Shaping a nanobody against a PemK/MazF family toxin

The target is a type II toxin-antitoxin system PemK/MazF family toxin from unclassified Elusimicrobiota, possibly one domain of it: MNEGKEVRQGQIWLADLGVQEKPVTAGMHYVVVVTCDAICRIRKAVNVVAITTDHGNVLSGLPYVVEVHPHETGLPHTSKINAAQLISIANTRLVKYVGTLNPIVLDKVLTKIKIVLGFEKLP

The starting binder is a 116-residue nanobody: EVQLVESGGGLVQAGGSLRLSCAASGSVSFRSIMGWYRQAPGKQRVVVASIDGNGDAFYSNSVKGRFTISRDNAKNTVYLQMNSLKPEDTAVYYCWLFDDEDRLYWGQGTQVTVSS

Predicted complex (target, then binder):
């Protein structure tokens, strides 16, 4: 159901990140909206960070990654939120609302973004 | 492996209706998301509607209130009821399925043409 679902910070969406001609993992990905609510209300684009299942476990232990579980995300598998994959997309690229992170998990994600941007030191 | 077969496209006058169908063959998880994209000539593909196994649907703003997506899990089939069609809805409509292993499958597309 899509009864005027407003895009807001902390929401998880399936998003179409675009078509690439090179072998890139672009296309359909789960993402977390990280744009603050005030800006979400006035713009038609949002900043997101990518979510991956990380089947190879290559992201484990990285200082800019948050591990999340199905009860936290509504996704079928335990996943990794990669704050280094911070991108801007139009709202029209949002394909399906999945769920919303609780404030504690969202705060972890935002902290990882601060690390990526150099506002906080690596631990 | 999943294969998708669309049907139901055609030519219709503005204000008319069409119903698209897309049958999925192969292993289809309840957790899969199914939906429709469309591509007008010279334009990028854009989302039309999506639906999960619980029947929760999403619609783009351009089709809200006119289009209805539905899903028959027993037949692994998704439908798009398109009412109040406009010339702007003219496009090739593609069925898609995003499975629980993050694999994306596409149909071959079906042409919808809405004449004024």
């Amino acid at each position: 159901m899509n009864e005027g679902k407003e895009v807001r910070q902390g929401q998880i969406w399936l998003a179409d990140l675009g078509v690439q001609e090179k072998p890139v993992t672009a296309g359909m990905h789960y993402v977390v909206v990280v744009t603050c609510d005030a800006i979400c209300r006035i713009r038609k684009a949002v900043n997101v960070v990518a979510i991956t299942t990380d089947h190879g476990n290559v992201l484990s232990g990285l200082p800019y990654v948050v591990e999340v579980h199905p009860h936290e995300t509504g996704l079928p598998h335990t996943s990794k939120i990669n704050a280094a994959q911070l991108i801007s997309i139009a709202n029209t690229r949002l394909v399906k609302y999945v769920g919303t992170l609780n404030p504690i998990v969202l705060d972890k994600v935002l902290t990882k973004i601060k690390i990526v941007l150099g506002f906080e030191k690596l631990p | 492996e999943v294969q998708l077969v669309e049907s139901g496209g055609g030519l219709v006058q503005a204000g008319g209706s069409l119903r698209l169908s897309c049958a999925a063959s192969g292993s289809v998880s309840f957790r899969s998301i199914m939906g429709w994209y469309r591509q007008a000539p010279g334009k990028q593909r854009v989302v039309v509607a999506s639906i999960d196994g619980n029947g929760d649907a999403f619609y783009s703003n351009s089709v809200k209130g006119r289009f209805t997506i539905s899903r028959d899990n027993a037949k692994n089939t998704v439908y798009l009821q398109m009412n109040s069609l406009k010339p702007e809805d003219t496009a090739v409509y593609y069925c898609w399925l995003f499975d629980d292993e993050d694999r994306l499958y596409w149909g071959q597309g079906t042409q919808v043409t809405v004449s004024s």

The site combines strands, carrying the target's W13, L14, M28, Y30, V95 and K96, with loops that include P76 and H77. The nanobody meets it with all three CDRs and part of its framework. All structures and binding effects here are computed, not measured. Numbering is sequential along each chain, not by an antibody scheme. Each design makes swaps in the baseline, the best binder so far.

The first design is F98L. The binder's F98, in CDR3, rests against the target's L14, M28 and Y30. The predicted effect on binding is unfavorable. The variant has no dependable modelled position on the target, but leucine plausibly covers less of this greasy patch than a flat ring does.

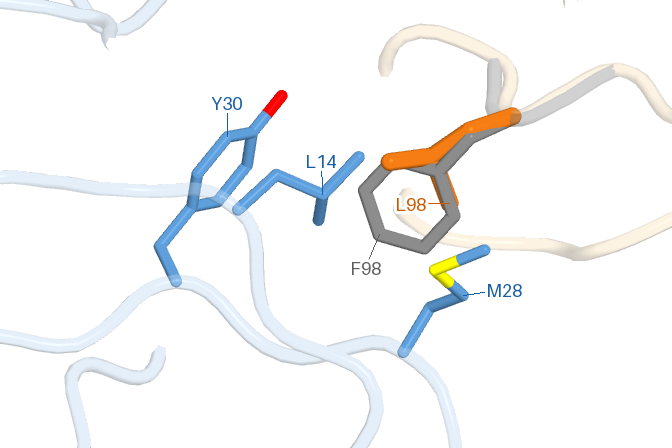
F98L laid onto the baseline pose near target L14, M28 and Y30, with the old side chain gray, the new one orange and target residues blue. The close-ups each come from a single predicted structure, whose polar contacts are dashed; the description keeps to bonds found in a majority of the models.

F98R puts a long, charged side chain in place of the same ring. The computed result is a loss relative to the baseline, and the pose is uncertain. Arginine would probably have to shed water beside L14 and M28, with little in return.

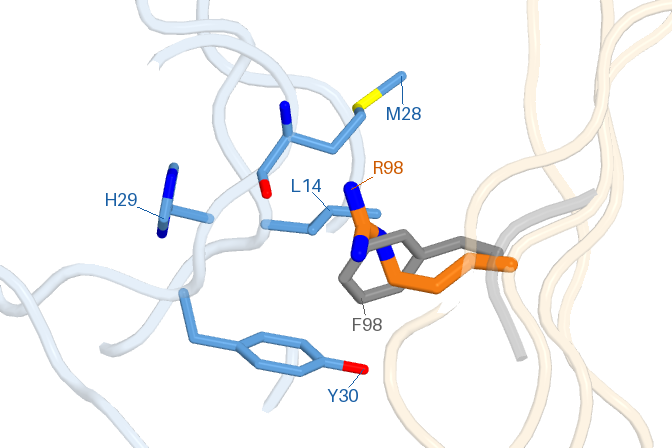
F98R laid onto the baseline pose, with target L14, M28, H29 and Y30.

R31M/I33V alters CDR1, where R31 lies against the target's P76 and I33 against L14 and K96. If the binder takes on these swaps, its engagement will likely be impaired. No reliable complex emerges. The shorter valine may leave a gap, though the loss could equally come from removing the arginine.

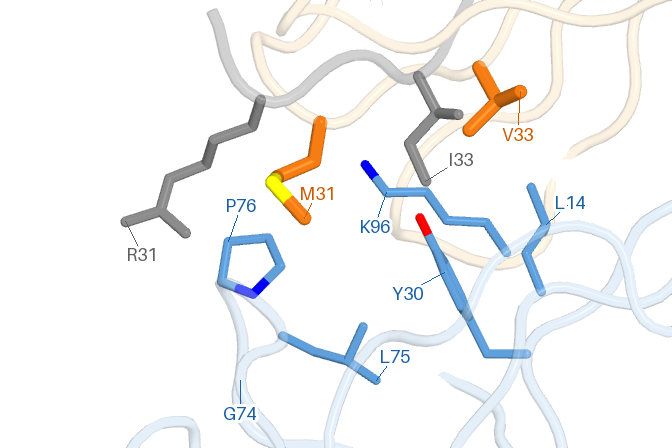
R31M/I33V, with target L14, Y30, P76 and K96.

D102N removes the charge from a CDR3 residue that only grazes the target's Y30 and T53. In the model, this variant looks like a worse binder than the baseline, and its placement is doubtful. Since the shape hardly changes, the charge may matter, although the contacts show no partner for it.

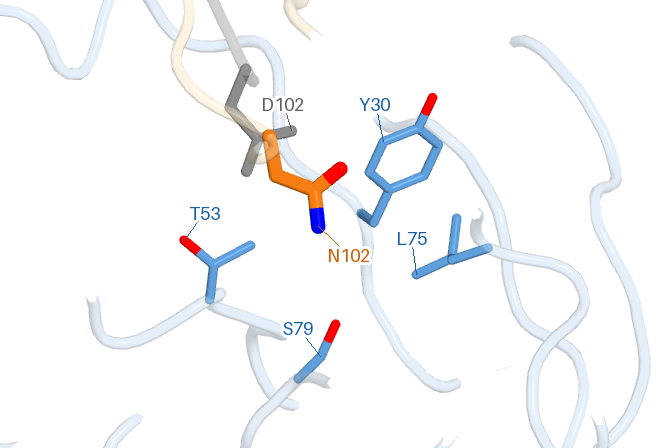
D102N, with target Y30, T53, L75 and S79.

A57V enlarges a CDR2 residue whose backbone hydrogen-bonds to that of the target's N2. The predicted interaction suffers, with no trustworthy pose to inspect. A branched side chain might crowd this close approach of two backbones.

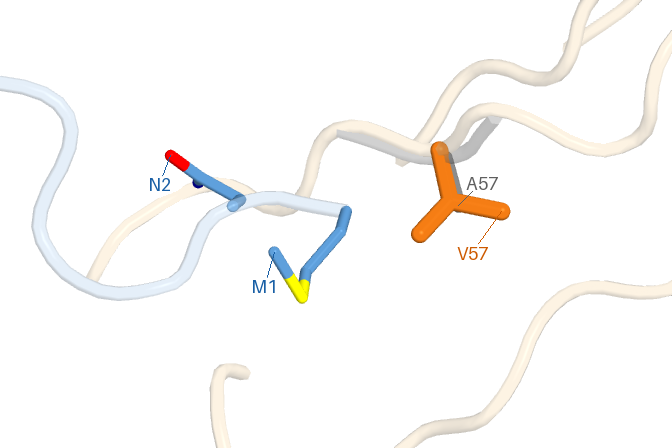
A57V laid onto the baseline pose, with target M1 and N2.

D52E/D100N changes two aspartates. D52, in CDR2, forms a salt bridge with the target's K96, while D100, in CDR3, touches P76 and makes a backbone hydrogen bond with H77. The variant shows poorer predicted binding and no settled pose. Either the added length at 52 or the lost charge at 100 could be responsible.

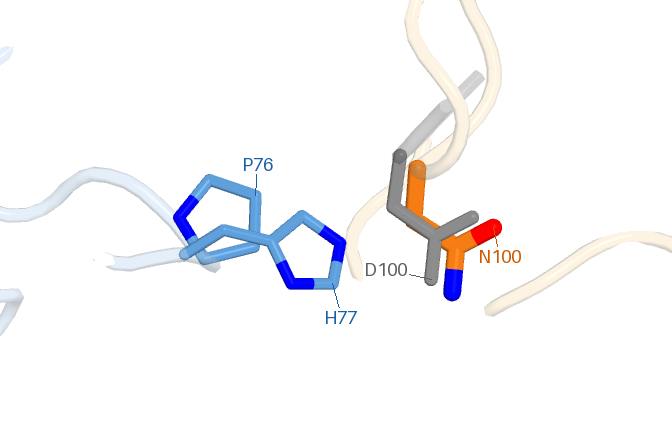
D100N laid onto the baseline pose, with target P76 and H77.

Next is S50Y/F58S/L104F. In CDR2, S50 hydrogen-bonds to the backbone of the target's V95, and F58 lies across W13, L94, V95 and K96. In CDR3, L104 touches the target's M28. The computed verdict is unfavorable, and the binder cannot be placed with assurance. Tyrosine may be too bulky to reproduce the serine's hydrogen bond, but the three swaps cannot be separated.

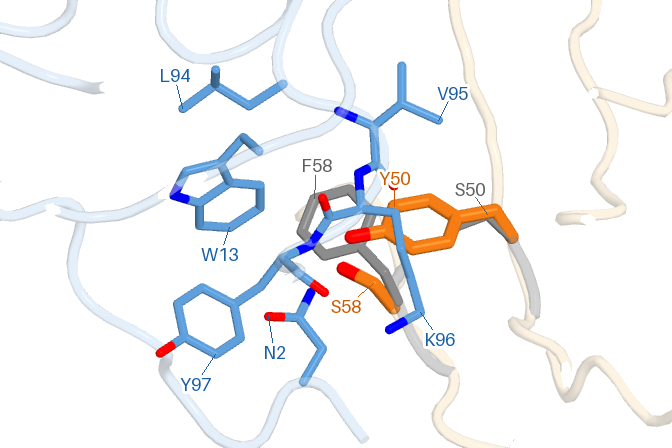
S50Y and F58S laid onto the baseline pose, with target W13, L94, V95 and K96.

S50Y/F58Y/D102M again replaces the hydrogen-bonding serine, adds a hydroxyl to the ring beside the target's W13, and makes the lightly engaged residue 102 nonpolar. The prediction is a loss relative to the baseline, again without a clear pose. Sharing S50Y with the previous design makes that swap a suspect, without isolating it.

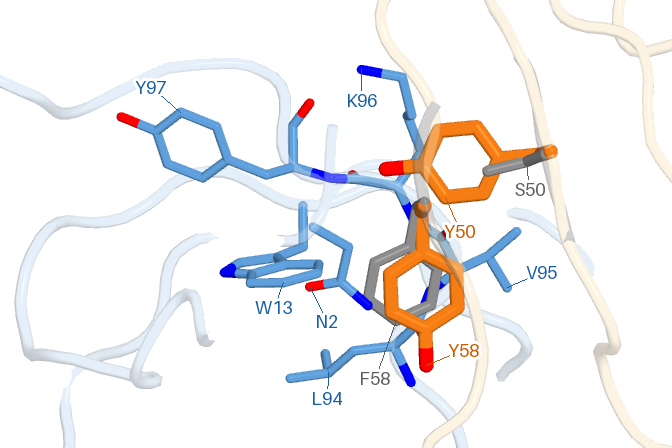
S50Y and F58Y laid onto the baseline pose, with target W13, L94, V95 and K96.

D102E lengthens the acid that skims the target's Y30 and T53. With this swap, engagement is expected to be enhanced, and the design becomes the baseline. E102 now rests against Y30. The extra methylene probably supplies reach while keeping the charge that asparagine and methionine lack.

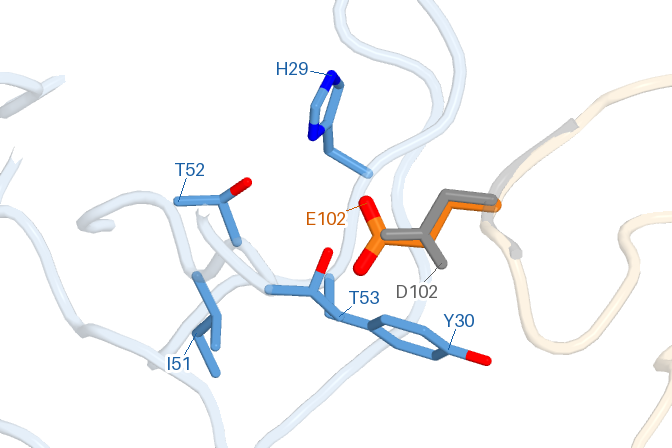
D102E, with target H29, Y30, T52 and T53.

I33F/E101D enlarges the residue touching the target's L14 and K96, and shortens a CDR3 glutamate that hydrogen-bonds to H77. This looks like a far worse binder in the prediction, and no firm pose is found. The ring may overfill its space, or the aspartate may fall short of the histidine.

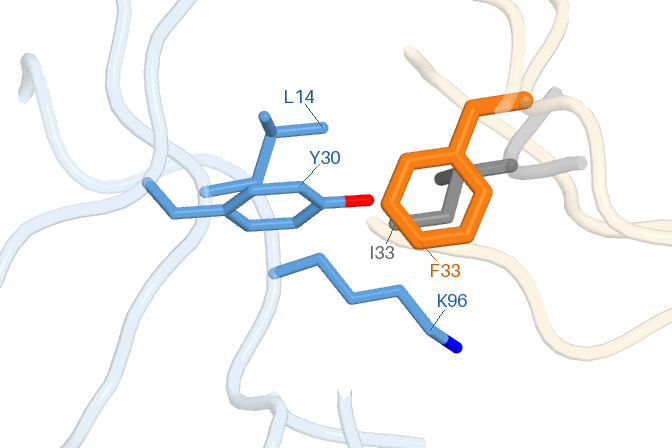
I33F, with target L14, Y30 and K96.

I51Q/E101T replaces a CDR2 isoleucine that scarcely meets the target's K96, along with the same partner of H77. The modelled interaction suffers badly, leaving the binder's position unresolved. Threonine may also be too short for H77. Residue 51 usually points into a nanobody's core, so a polar group there could unsettle CDR2 as well.

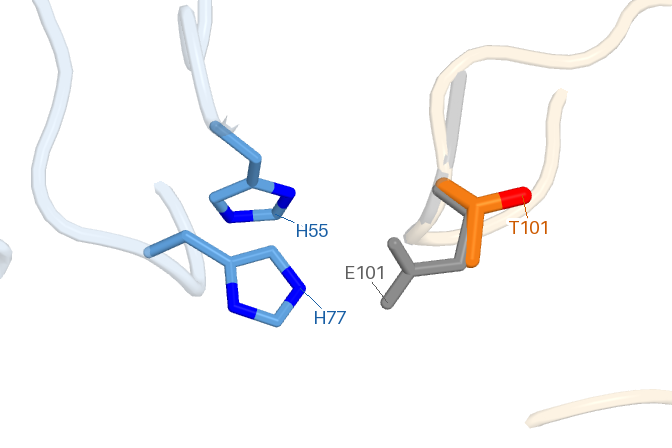
E101T, with target H55 and H77.

I51W/F98Y enlarges both that marginal isoleucine and the ring on the target's L14, M28 and Y30. The variant shows much poorer computed binding, with no credible pose. Tryptophan could distort CDR2, or the new hydroxyl could be buried without a partner.

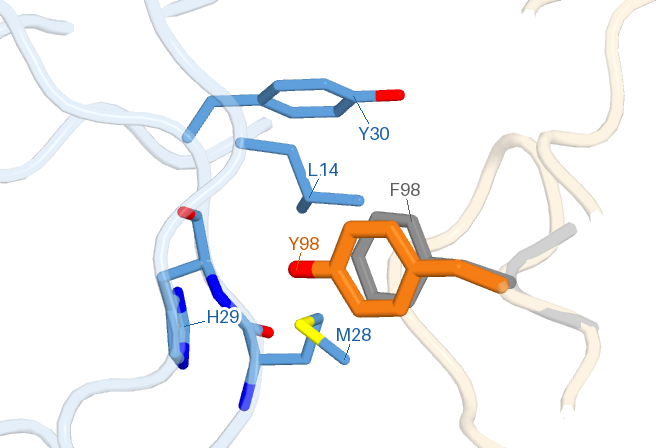
F98Y laid onto the baseline pose, with target L14, M28, H29 and Y30.

D52S removes the salt bridge to the target's K96. The predicted effect is neutral, and the baseline stays. S52 only brushes the lysine, which suggests that this ion pair adds little, perhaps because water competes well for both charges.

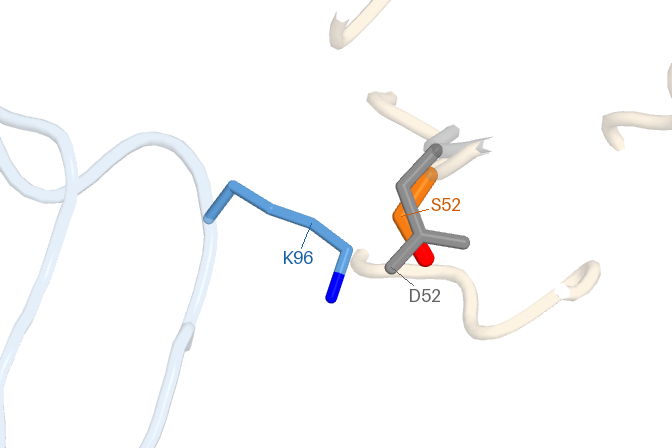
D52S, with target K96.

L104Y puts an aromatic ring in place of the leucine on the target's M28. The modelled result is a loss relative to the baseline. Y104 keeps M28 and also reaches G27, so the contacts do not explain the decline. Touching more of the target need not make a better design.

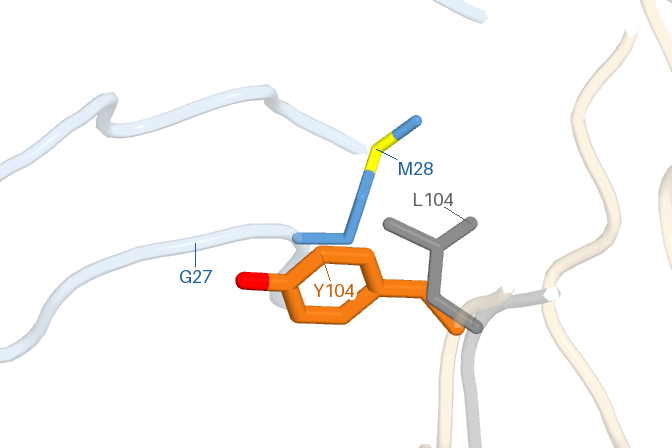
L104Y, with target G27 and M28.

F30R/R31Y/F58D spans two loops. In CDR1, F30 has no lasting target contact and R31 touches P76. In CDR2, F58 covers the target's W13, L94, V95 and K96. With these swaps, predicted engagement is enhanced, and all three enter the baseline. R30 still makes no consistent contact, while Y31 lies against both L75 and P76. D58 stays beside W13, forms salt bridges with K5 and K96, and hydrogen-bonds to the backbone of Y97.

The rest of the interface adjusts too. The binder's D56 gains a salt bridge and A57 a backbone hydrogen bond, both with the target's K5, and E102 hydrogen-bonds to T53. The binder's D52 loses its salt bridge, and framework Y37 no longer presses against the target's D16. An acid between two lysines is an attractive explanation for the gain, but no swap here is tested alone.

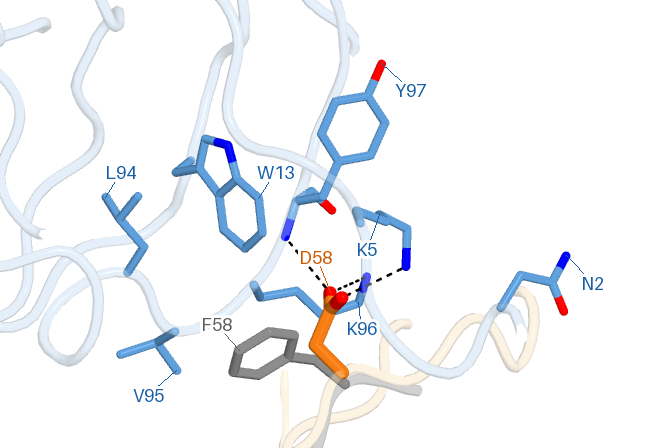
F58D, with target K5, W13, K96 and Y97.

Y31F removes the hydroxyl from the ring on the target's L75 and P76. In the model, it looks like neither a better nor a worse binder, so Y31 is retained. F31 keeps only P76. Elsewhere, the binder's K64 meets the target's N2, and Y37 loses its hydrogen bond to D16. The hydroxyl seems dispensable.

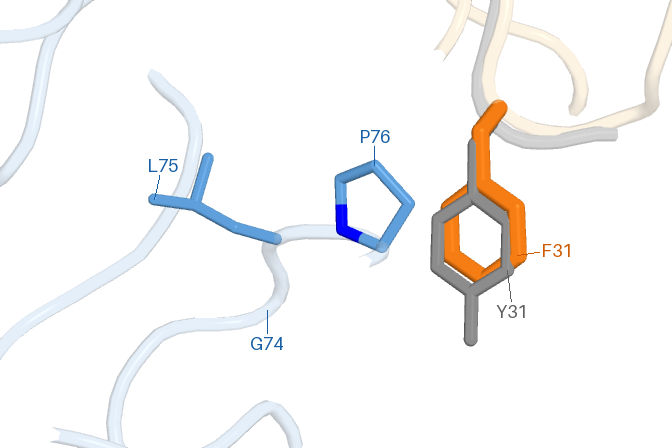
Y31F, with target G74, L75 and P76.

D58I/F98L/D100S replaces the acid between the target's K5 and K96, the ring on L14, M28 and Y30, and the aspartate beside P76 and H77. The predicted interaction suffers severely, and the pose becomes unreliable. Isoleucine cannot form salt bridges, and F98L has already proved costly alone, so several losses probably combine.

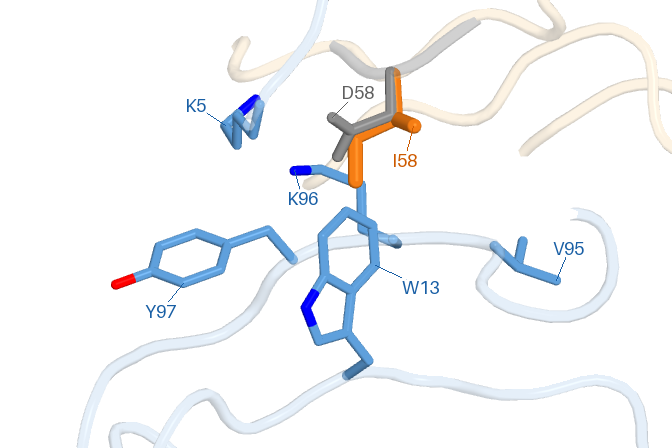
D58I laid onto the baseline pose, with target K5, W13, K96 and Y97.

D52S/E101Q neutralizes two acids. D52 now simply leans on the target's K96, and E101 hydrogen-bonds to H77. The variant shows better predicted binding and becomes the baseline. S52 makes only slight contact with K96, while Q101 keeps the hydrogen bond, suggesting that H77 needs a polar partner of this length rather than a charge. The contacts do not account for the gain. The earlier neutral result for D52S points toward E101Q, but it comes from a different baseline, so credit remains uncertain.

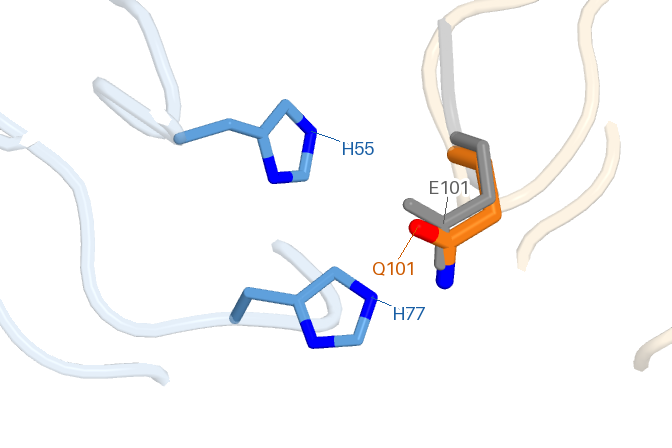
E101Q, with target H55 and H77.

D56Y replaces a CDR2 acid that forms salt bridges with the target's K5 and K96. The computed call is unfavorable, and the baseline stands. Y56 makes a backbone hydrogen bond with K96, but both salt bridges go, as do the links from the binder's A57 and D58 to K5. D56 appears to hold this whole network together.

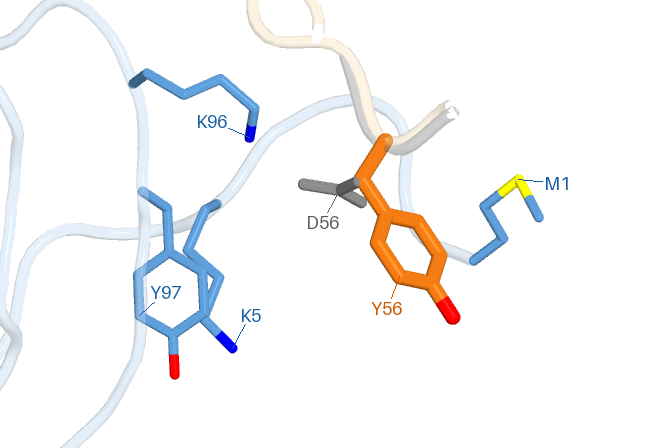
D56Y, with target M1, K5, K96 and Y97.

The best design overall carries F30R/R31Y/D52S/F58D/E101Q/D102E. It is predicted to bind far better than the start, through a confidently modelled interface: EVQLVESGGGLVQAGGSLRLSCAASGSVSRYSIMGWYRQAPGKQRVVVASISGNGDADYSNSVKGRFTISRDNAKNTVYLQMNSLKPEDTAVYYCWLFDDQERLYWGQGTQVTVSS

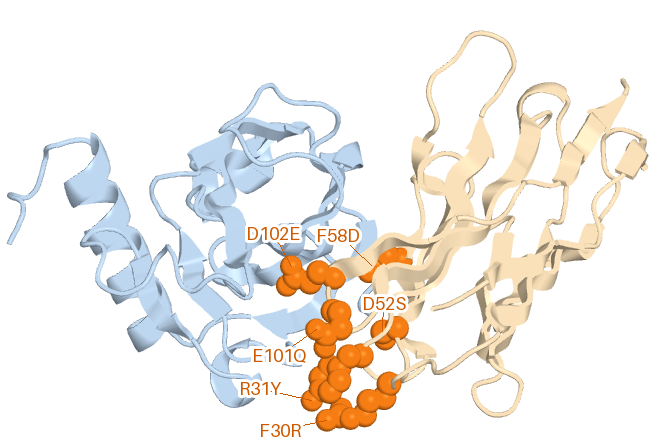
The final complex, with the target pale blue, the binder pale orange and side chains that differ from the start as orange spheres.

Against this target, the predictions favor a nonpolar center with polar contacts around it. The binder's I33, V47, W96, F98 and L104 together cover the target's L14, M28, Y30 and V95. Phenylalanine is preferred at 98 and leucine at 104. Acids at binder positions 56 and 58 face the target's K5 and K96, whereas position 52 needs no charge. Small residues at 50 and 57 accompany hydrogen bonds to V95 and K5, and Y37 bonds to D16. At the target's P76 and H77, the favored arrangement is an aromatic ring at binder position 31, aspartate at 100 and glutamine at 101, with glutamate at 102 reaching Y30 and T53.

The predictions argue most directly against leucine or arginine at 98, tyrosine at 56 or 104, valine at 57 and asparagine at 102. Tyrosine at 50, replacements for I33, I51 or D100, and short side chains at 101 also appear only in designs predicted to bind worse, though always alongside other swaps.